The target is 5-formyltetrahydrofolate cyclo-ligase from Waddlia chondrophila.

Target sequence: MKRALRDHWISIRSQIQKSRREEAQSKLFKELTQQTENFRSVLSFFSFRNEISMDEFNDYLAKNGKLCLPKIHEEHLDLYRVEEVDHQCVPNAWGIVEPDPALCEKIVEDEIFLAFIPGIAFDSQYHRLGYGKGFYDRLLARLNDSTLTYGIGFKEQYSQTLLPIEAHDISLNRLLLF

Starting antibody Fv, numbered sequentially along each chain: VH: EVQLEQSGAELMKPGASVKISCKATGYTFDKSRMEWIKQRPGHSLEWIGEIFDYFGLIYYNEKVKGKVTFTADASSNTAYMQLSSLTSEDSAVYYCARFDGSNYYWGQGTTLTVSS VL: DIELTQSPATLSVTPGDSVSLSCRASQSVRNRLHWYQQKSHESPRLLIKYASTSASGIPSRFSGSGSGTDFTLSINSVETEDFGVYFCQQEYSDTYTFGGGTKLDIK

The two are predicted to dock like this:
Amino acid sequence: MKRALRDHWISIRSQIQKSRREEAQSKLFKELTQQTENFRSVLSFFSFRNEISMDEFNDYLAKNGKLCLPKIHEEHLDLYRVEEVDHQCVPNAWGIVEPDPALCEKIVEDEIFLAFIPGIAFDSQYHRLGYGKGFYDRLLARLNDSTLTYGIGFKEQYSQTLLPIEAHDISLNRLLLF
Amino acid sequence: EVQLEQSGAELMKPGASVKISCKATGYTFDKSRMEWIKQRPGHSLEWIGEIFDYFGLIYYNEKVKGKVTFTADASSNTAYMQLSSLTSEDSAVYYCARFDGSNYYWGQGTTLTVSS
Amino acid sequence: DIELTQSPATLSVTPGDSVSLSCRASQSVRNRLHWYQQKSHESPRLLIKYASTSASGIPSRFSGSGSGTDFTLSINSVETEDFGVYFCQQEYSDTYTFGGGTKLDIK
């Protein structure tokens, strides 16, 4: 059931035209720069395949000493502070860019006050459709209740119908779709 | 030792279909992506696409949309690429390649000849 | 697609010479640029990953540099075993692309 839904939304995201992607990326940079002005540590993500690009924004966060990025470790996400993206991050075997633990300081979830969360699709109740491996659901369960969690994506990733949820799925605080 | 062994050379007629295999040994198949690359004689390499078995995701180069189908069999550690509606432009050496986080491993190549 | 332009197309050298091969991208690929060697009738071999990191088992005479749009593969003191074609490849965009190659001929 969820696999066919993932294929549907991945297809929608993959068909977004280059000029639309560039427009969305420009709006993302402006908005997220404002959203992070008063935060010291921000959890971001590296874009995977056709996700909205976070590259320029991540560089901005790193230069301002605010950037934290996740790394897959077994079945969960470890968090690392990143000061310079190209030097301190490498792709894993799937091509997902991650902090290099030898070069980055590992941090605890208590240091994260604002987290940007990727997904394949989002709905009006702030649920997200992920890749089905539960990495972000487990991370969300570990974050402090006071941590703000914003879903990030393209406007085209908004589902008019409610996404299926399971007992372990955690809704987000807000969506910022561009 | 990581090895990628591809199926043997193929001689095909225009309009036919062919399936090329790539068997992996020496690592867990679903732990990395598998890529497919085309090289026509005297030309550079052309990326065909990739399969991310762990995530159940497949990505094709737009130029080969409708021509190519990727599948995989995790129980035999084998990836497959099927080419359909063959033309002389499909004559090439086809490689599978796999990144394990540190290195790229390449198969020996499968030569496809489409005689017109 | 991001176009990668390699130069020169062919380079003839004497063993012991030092050479530099160029790869220029039509837009920034950050450091997501790799170098491969392909000898006649063989599959490509990864030499340099992420612009400047040597792949496992690659002789120290091979080195890479650059970022963004301009990249260089350097070979110090070329050996007779180094002849072949050298390709750059980017993994930055959704569609990976290769350069046209530089043929290194040993004179």
């Amino acid at each position: 059931m969820k696999r066919a839904l993932r294929d549907h939304w991945i297809s929608i995201r993959s068909q977004i035209q280059k000029s639309r992607r560039e427009e969305a990326q420009s709006k993302l940079f402006k908005e997220l720069t404002q959203q992070t002005e008063n935060f010291r540590s921000v959890l971001s993500f590296f874009s995977f395949r056709n996700e909205i690009s976070m590259d320029e924004f991540n560089d901005y966060l790193a230069k301002n000493g605010k950037l934290c990025l996740p790394k897959i470790h077994e079945e969960h996400l470890d968090l690392y502070r990143v000061e310079e993206v190209d030097h301190q991050c490498v792709p894993n075997a799937w091509g997902i860019v991650e902090p290099d633990p030898a070069l980055c300081e590992k941090i605890v979830e208590d240091e994260i006050f604002l987290a940007f969360i990727p997904g394949i699709a989002f709905d009006s109740q702030y649920h997200r459709l992920g890749y089905g491996k539960g990495f972000y659901d487990r991370l969300l369960a570990r974050l402090n209740d006071s941590t703000l969690t914003y879903g990030i994506g393209f406007k085209e990733q908004y589902s008019q119908t409610l996404l299926p949820i399971e007992a372990h799925d955690i809704s987000l605080n807000r969506l910022l779709l561009f | 030792e990581v090895q990628l062994e591809q199926s043997g050379a193929e001689l095909m007629k225009p309009g036919a279909s062919v399936k090329i295999s790539c068997k992996a040994t020496g690592y867990t198949f679903d732990k990395s992506r598998m890529e497919w690359i085309k090289q026509r004689p005297g030309h550079s390499l052309e990326w065909i696409g990739e399969i991310f078995d762990y995530f159940g995701l497949i990505y094709y180069n737009e130029k080969v949309k409708g021509k190519v189908t990727f599948t995989a069999d995790a129980s035999s550690n084998t990836a497959y690429m099927q080419l359909s509606s063959l033309t002389s432009e499909d004559s090439a050496v086809y490689y599978c390649a796999r990144f394990d986080g540190s290195n790229y491993y390449w198969g020996q190549g499968t030569t496809l000849t489409v005689s017109s | 697609d991001i176009e990668l332009t390699q130069s020169p197309a062919t380079l003839s050298v004497t063993p012991g010479d030092s050479v530099s091969l160029s790869c220029r991208a039509s837009q920034s690929v950050r450091n997501r640029l790799h170098w491969y060697q392909q000898k006649s009738h063989e599959s490509p071999r990864l030499l340099i990953k992420y612009a400047s990191t040597s792949a496992s088992g690659i002789p120290s005479r091979f080195s890479g540099s650059g970022s963004g749009t301009d990249f260089t593969l350097s070979i110090n003191s070329v050996e007779t075993e180094d002849f072949g074609v050298y390709f750059c490849q980017q993994e930055y965009s959704d569609t990976y692309t290769f350069g046209g190659g530089t043929k290194l001929d040993i004179k």

Every structure and outcome here is a model's prediction, and none has been measured in an experiment.

Is heavy Y54R + Y59F + D100L a gain or a loss for binding? In the starting design, the first reference, heavy Tyr54 lies against target Trp94 and Lys133, with a backbone hydrogen bond to the latter. Heavy Tyr59 rests on target Arg49, and heavy Asp100 grazes target Ala93.

A large loss is predicted. Heavy Phe59 still meets target Arg49, but heavy Arg54 gives up target Trp94 and brings a positive charge near target Lys133. Repulsion is a plausible cause, though the three edits cannot be separated.

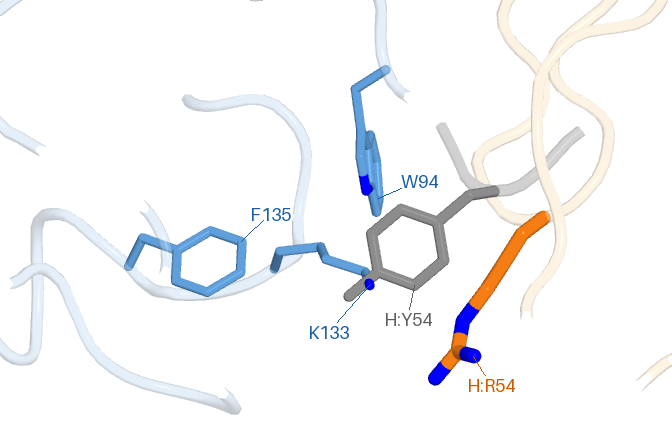
Heavy Y54R beside target Trp94, Lys133 and Phe135, with the old side chain gray, the new one orange and the target's residues blue. Each close-up shows one of several predicted models, with close polar atoms joined by dashes; the text goes by what most predictions agree on, which may be fewer bonds.

Where does heavy F99Y land relative to the reference? Heavy Phe99, in CDR-H3, only brushes target Pro91, Asn92 and Ala93.

It is predicted to land on par, so the reference stays. Tyrosine brushes the same residues, and its added hydroxyl apparently finds nothing useful to do.

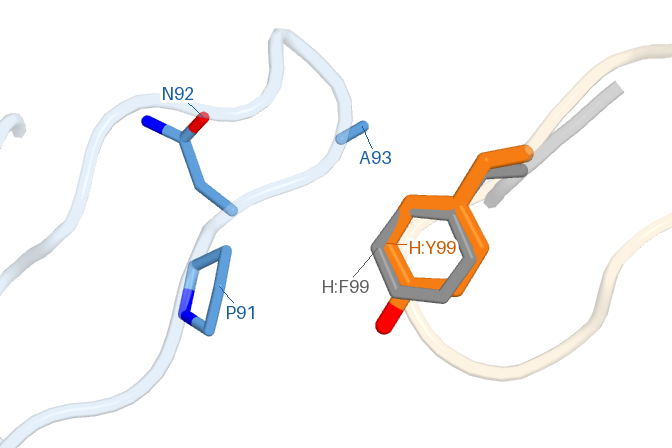
Heavy F99Y beside target Pro91, Asn92 and Ala93.

Which direction does affinity move with heavy L57T? Heavy Leu57, in CDR-H2, sits against a hydrophobic patch of target Ile10, Phe48 and Tyr131.

Predicted affinity stays about put, and the edit is set aside. Of the three, the smaller threonine reaches only Tyr131. Shifts elsewhere, such as heavy Phe99 settling onto target Pro91, may make up the difference.

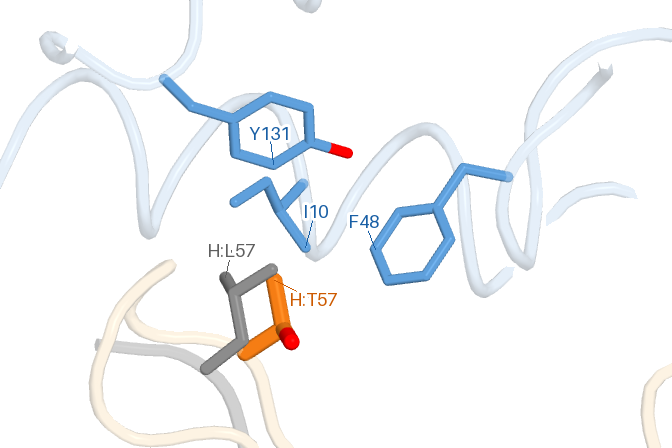
Heavy L57T with target Ile10, Phe48 and Tyr131.

Would you keep or drop heavy Y54L + heavy G101S + light Y96F? Heavy Tyr54 touches target Trp94 and Lys133, heavy Gly101 skims target Pro91 through Ala93, and light Tyr96 hydrogen-bonds to target Arg49.

Either way, modelled binding hardly shifts, and the reference stands. Heavy Leu54 holds only target Trp94, and light Phe96 lacks the hydroxyl for the old bond. Heavy Ser101, however, meets target Val90 and Pro91 and hydrogen-bonds to the proline's backbone, so gains may be cancelling losses.

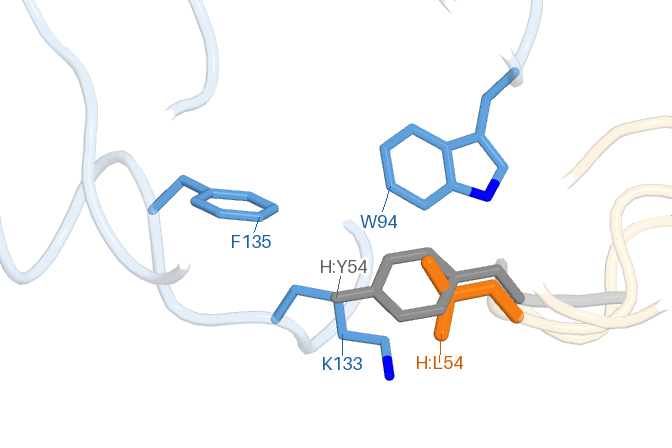
Heavy Y54L with target Trp94, Lys133 and Phe135.

In your view, is heavy F99Q a gain or a loss? The original phenylalanine makes only glancing contact with target Pro91, Asn92 and Ala93.

Seemingly neither; the prediction is a wash, and the edit is not adopted. Glutamine just reaches target Pro91, Ala93 and Gly95. Since both an aromatic and a polar replacement are tolerated, this position probably contributes little in this reference.

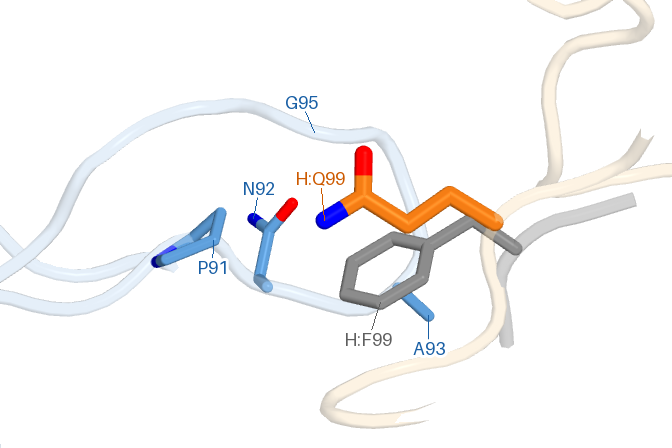
Heavy F99Q near target Pro91, Asn92, Ala93 and Gly95.

Where does heavy Y54W stand against the reference? This CDR-H2 tyrosine leans on target Trp94 and Lys133 and bonds to the lysine through its backbone.

It comes out about level in the prediction, leaving the reference unchanged. Tryptophan keeps both interactions with target Lys133 and exchanges target Trp94 for Phe135. One aromatic neighbour seems to substitute for another.

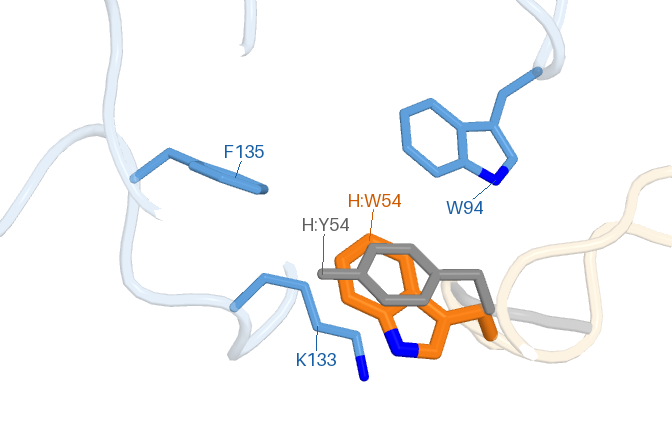
Heavy Y54W among target Trp94, Lys133 and Phe135.

Which way does affinity go with heavy F55Y? Heavy Phe55, in CDR-H2, nestles among target Trp94, Ile96, Tyr131 and Lys133.

Downward, by prediction. Tyrosine keeps target Trp94 and Lys133 and gains Phe135, but leaves Ile96 and Tyr131. Neighbouring heavy Tyr54 also loses target Trp94. The hydroxyl probably suits this largely nonpolar spot poorly and displaces the ring.

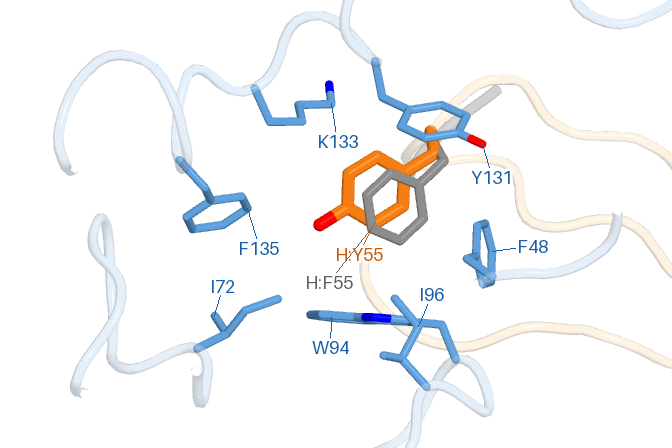
Heavy F55Y with target residues including Trp94, Ile96, Tyr131, Lys133 and Phe135.

Should heavy Y54V + light R30I + light Y96P be kept or dropped? Heavy Tyr54 contacts target Trp94 and Lys133, light Arg30 forms salt bridges with target Asp59 and Asp86, and light Tyr96 bonds to target Arg49.

Drop it; predicted binding suffers greatly. The candidate cannot be placed reliably on the target, so its contacts are unknown. Removing the salt-bridging charge, shrinking an aromatic residue and putting proline into CDR-L3 could each contribute.

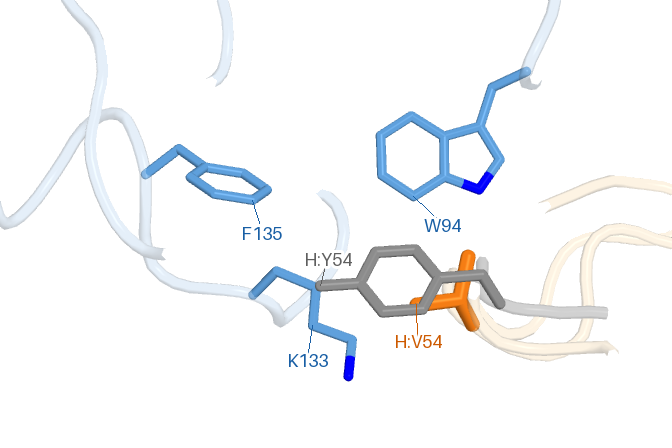
Heavy Y54V with target Trp94, Lys133 and Phe135.

Would you call heavy Y54N + light R32Y + light Y92V a gain or a loss? Heavy Tyr54 rests on target Trp94 and Lys133, light Arg32 grazes target Val97, and light Tyr92 hydrogen-bonds to target Asp55.

The prediction is a large loss, with no trustworthy arrangement of the complex to inspect. Valine cannot make the bond to target Asp55, and asparagine offers little nonpolar surface. Either might matter, but no single edit can be blamed.

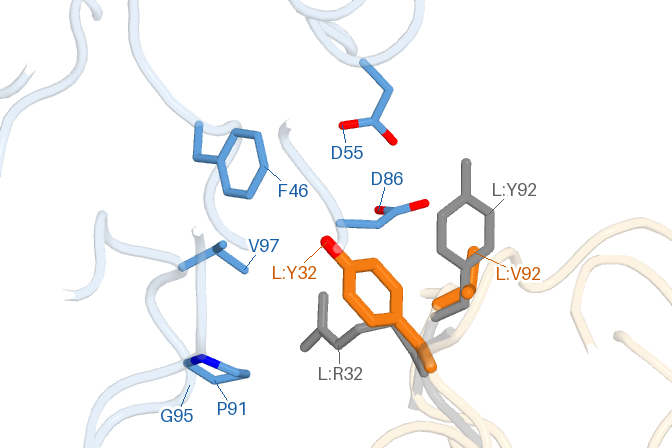
Light R32Y + Y92V laid onto the reference's pose, with target residues including Phe46, Asp55, Asp86 and Val97.

Where does heavy Y59Q + light R30K + light N31Y land? Heavy Tyr59 lies against target Arg49. In CDR-L1, light Arg30 bridges target Asp59 and Asp86, while light Asn31 hydrogen-bonds to the backbone of that same Asp86.

Far below the reference, as computed. Light Lys30 bridges only target Asp59, light Tyr31 touches target Asp86 without the bond, and heavy Gln59 scarcely reaches target Arg49. Arginine's broad charged group may span two acids better than lysine can, though any of these losses could matter.

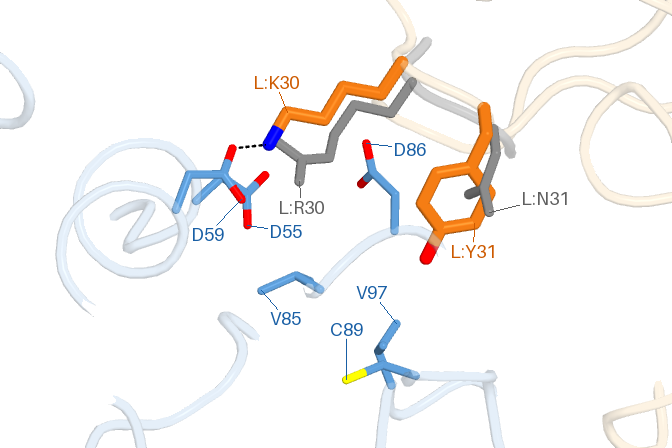
Light R30K + N31Y with target residues including Asp55, Asp59 and Asp86.

In which direction does heavy D30T + Y54L + G101K move affinity? Heavy Asp30 brushes target Trp94, heavy Tyr54 lies on target Trp94 and Lys133, and heavy Gly101 skims target Pro91 through Ala93.

Predicted affinity moves downward. Heavy Thr30 has no lasting contact, heavy Leu54 touches both of the tyrosine's partners without its backbone bond, and heavy Lys101 meets target Asn92. Heavy Phe55 loses target Trp94. The same leucine appeared in a neutral candidate, so the bulky lysine is a suspect, although serine may have masked a cost there.

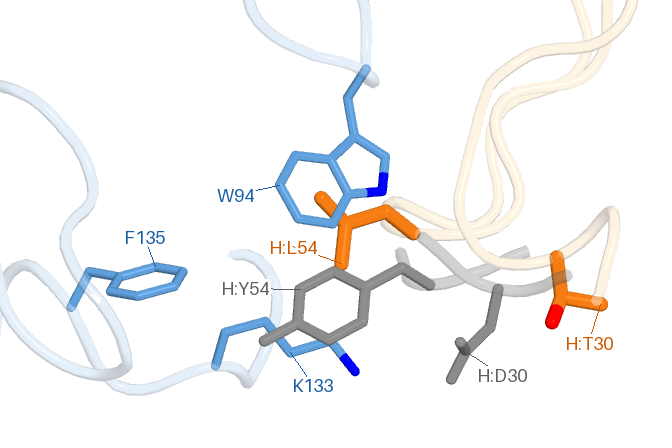
Heavy Y54L + D30T with target Trp94, Lys133 and Phe135.

Would you keep heavy R33K + heavy G56H + light S52T or drop it? Heavy Arg33, in CDR-H1, shares a backbone-to-backbone hydrogen bond with target Ala93. Neither heavy Gly56 nor light Ser52 consistently touches the target.

Keep it; predicted binding improves, and this candidate becomes the reference. Heavy Lys33 lies against target Trp94 in place of the backbone bond, heavy His56 reaches target Arg3 on a helix, and light Thr52 still has no stable contact. The added heavy-chain contacts are the likeliest explanation, but neither edit is tested alone.

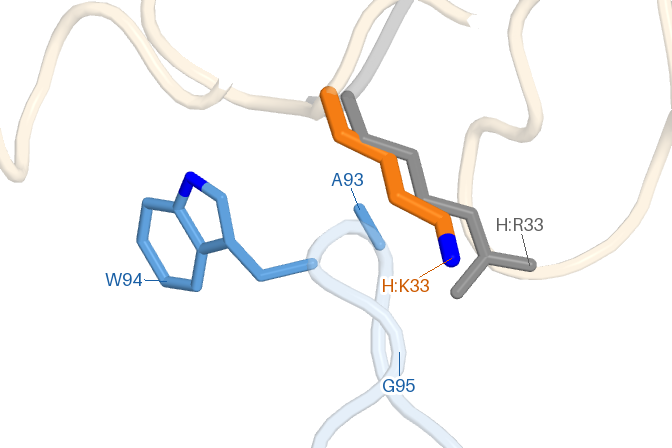
Heavy R33K beside target Ala93, Trp94 and Gly95.

Does heavy Y54F strike you as a gain or a loss? Heavy Tyr54 still contacts target Trp94 and Lys133, with its backbone bond to the lysine.

Seemingly neither in the prediction, so tyrosine stays. Phenylalanine preserves all these interactions, suggesting that the hydroxyl is dispensable. A hydrogen bond appears between heavy His56 and target Arg3, without evident benefit.

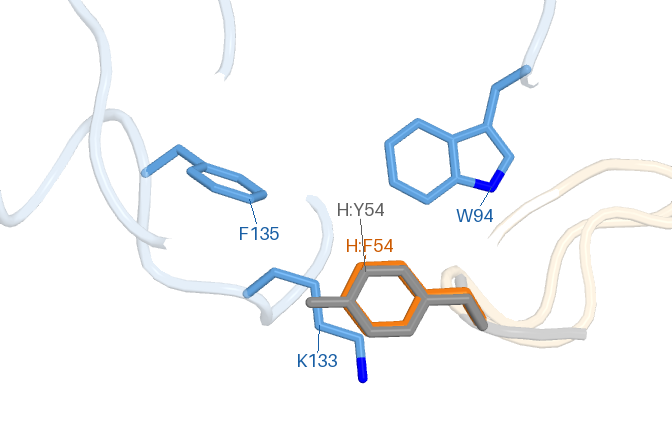
Heavy Y54F with target Trp94, Lys133 and Phe135.

Where would you place heavy D100Q relative to the reference? Heavy Asp100, in CDR-H3, has only a faint contact with target Ala93.

The prediction puts it below. Glutamine makes no lasting contact, while heavy Ser32 loses target Ala93 and heavy Lys33 loses target Trp94. The aspartate's own contact hardly explains this; it may instead help hold CDR-H1 in position.

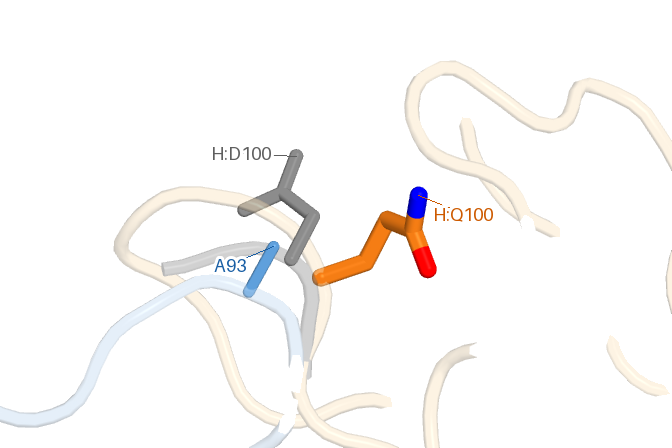
Heavy D100Q near target Ala93.

Which direction does affinity take with light Y50I? Light Tyr50, in CDR-L2, rests on target Pro91.

Upward, as modelled, and this candidate becomes the reference. Isoleucine meets both Val90 and Pro91 on the target strand. Heavy Phe99 now sits firmly against target Pro91 and Asn92, and heavy Lys33 forms the backbone bond with target Ala93. A compact, branched hydrophobic side chain may let this stretch settle closer to both chains.

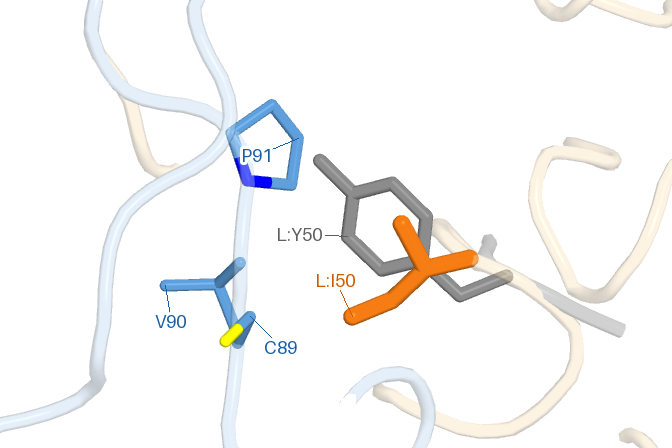
Light Y50I beside target Cys89, Val90 and Pro91.

With light Ile50 in place, would you keep or drop heavy Y54F? The tyrosine again touches target Trp94 and Lys133 and makes its backbone bond.

Either way, expected binding is about the same, and the reference holds. Phenylalanine again reproduces the tyrosine's interactions, so the ring seems sufficient. Heavy Lys31 leaves target Trp94 and light Asp94 loses a hydrogen bond to target Asn50, at no clear cost.

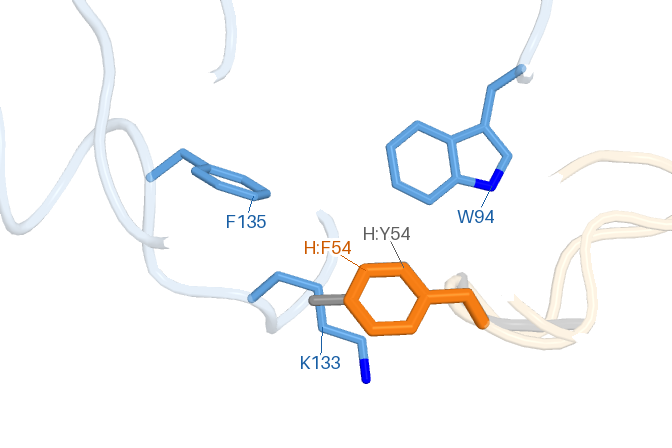
Heavy Y54F among target Trp94, Lys133 and Phe135.

Is heavy D30T on its own a gain or a loss? In this reference, heavy Asp30 of CDR-H1 has no regular partner on the target.

It is a predicted wash, and aspartate stays. Threonine merely grazes target Trp94, probably too lightly to matter.

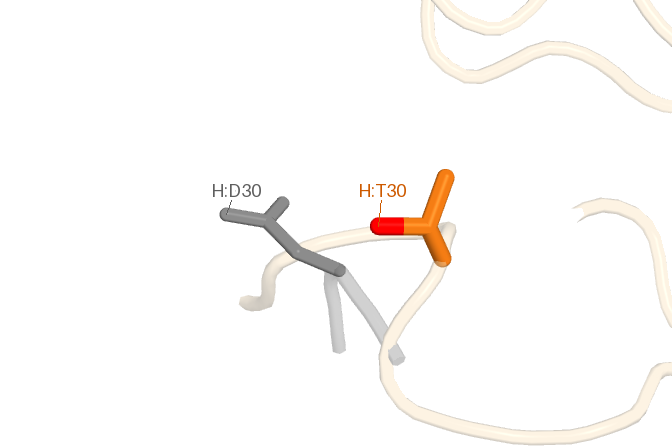
Heavy D30T, with no target residue close enough to be drawn.

The best design overall carries heavy R33K + heavy G56H + light Y50I + light S52T. It is predicted to bind better than the start, and its interface is modelled with confidence.

Final design: VH: EVQLEQSGAELMKPGASVKISCKATGYTFDKSKMEWIKQRPGHSLEWIGEIFDYFHLIYYNEKVKGKVTFTADASSNTAYMQLSSLTSEDSAVYYCARFDGSNYYWGQGTTLTVSS VL: DIELTQSPATLSVTPGDSVSLSCRASQSVRNRLHWYQQKSHESPRLLIKIATTSASGIPSRFSGSGSGTDFTLSINSVETEDFGVYFCQQEYSDTYTFGGGTKLDIK

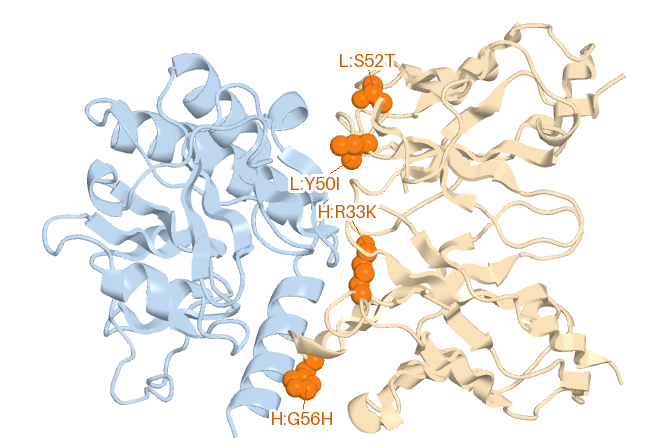
The whole final complex, with the target pale blue, the binder pale orange and the side chains that differ from the start as orange spheres.

For this target, the predictions favor a hydrophobic CDR-H2, with heavy Phe52, Tyr54 and Phe55 gathered around target Trp94. Heavy position 55 prefers phenylalanine to tyrosine, whereas heavy position 54 accepts tyrosine, phenylalanine or tryptophan. They also favor a compact hydrophobic residue at light position 50, against target Val90 and Pro91. Heavy Lys33 on target Trp94 and heavy His56 on target Arg3 are supported as a set with light Thr52.

The favored design keeps its polar partners too: light Arg30 and Asn31 at the acidic patch of target Asp59 and Asp86, light Tyr92 at target Asp55, and heavy Glu50, heavy Tyr59, light Asp94 and light Tyr96 around target Arg49. Single edits argue against a hydroxyl on heavy Phe55 and against glutamine in place of heavy Asp100. Combined edits argue, less specifically, against a positive charge beside target Lys133 and against stripping the light chain's bonds to the target's aspartates.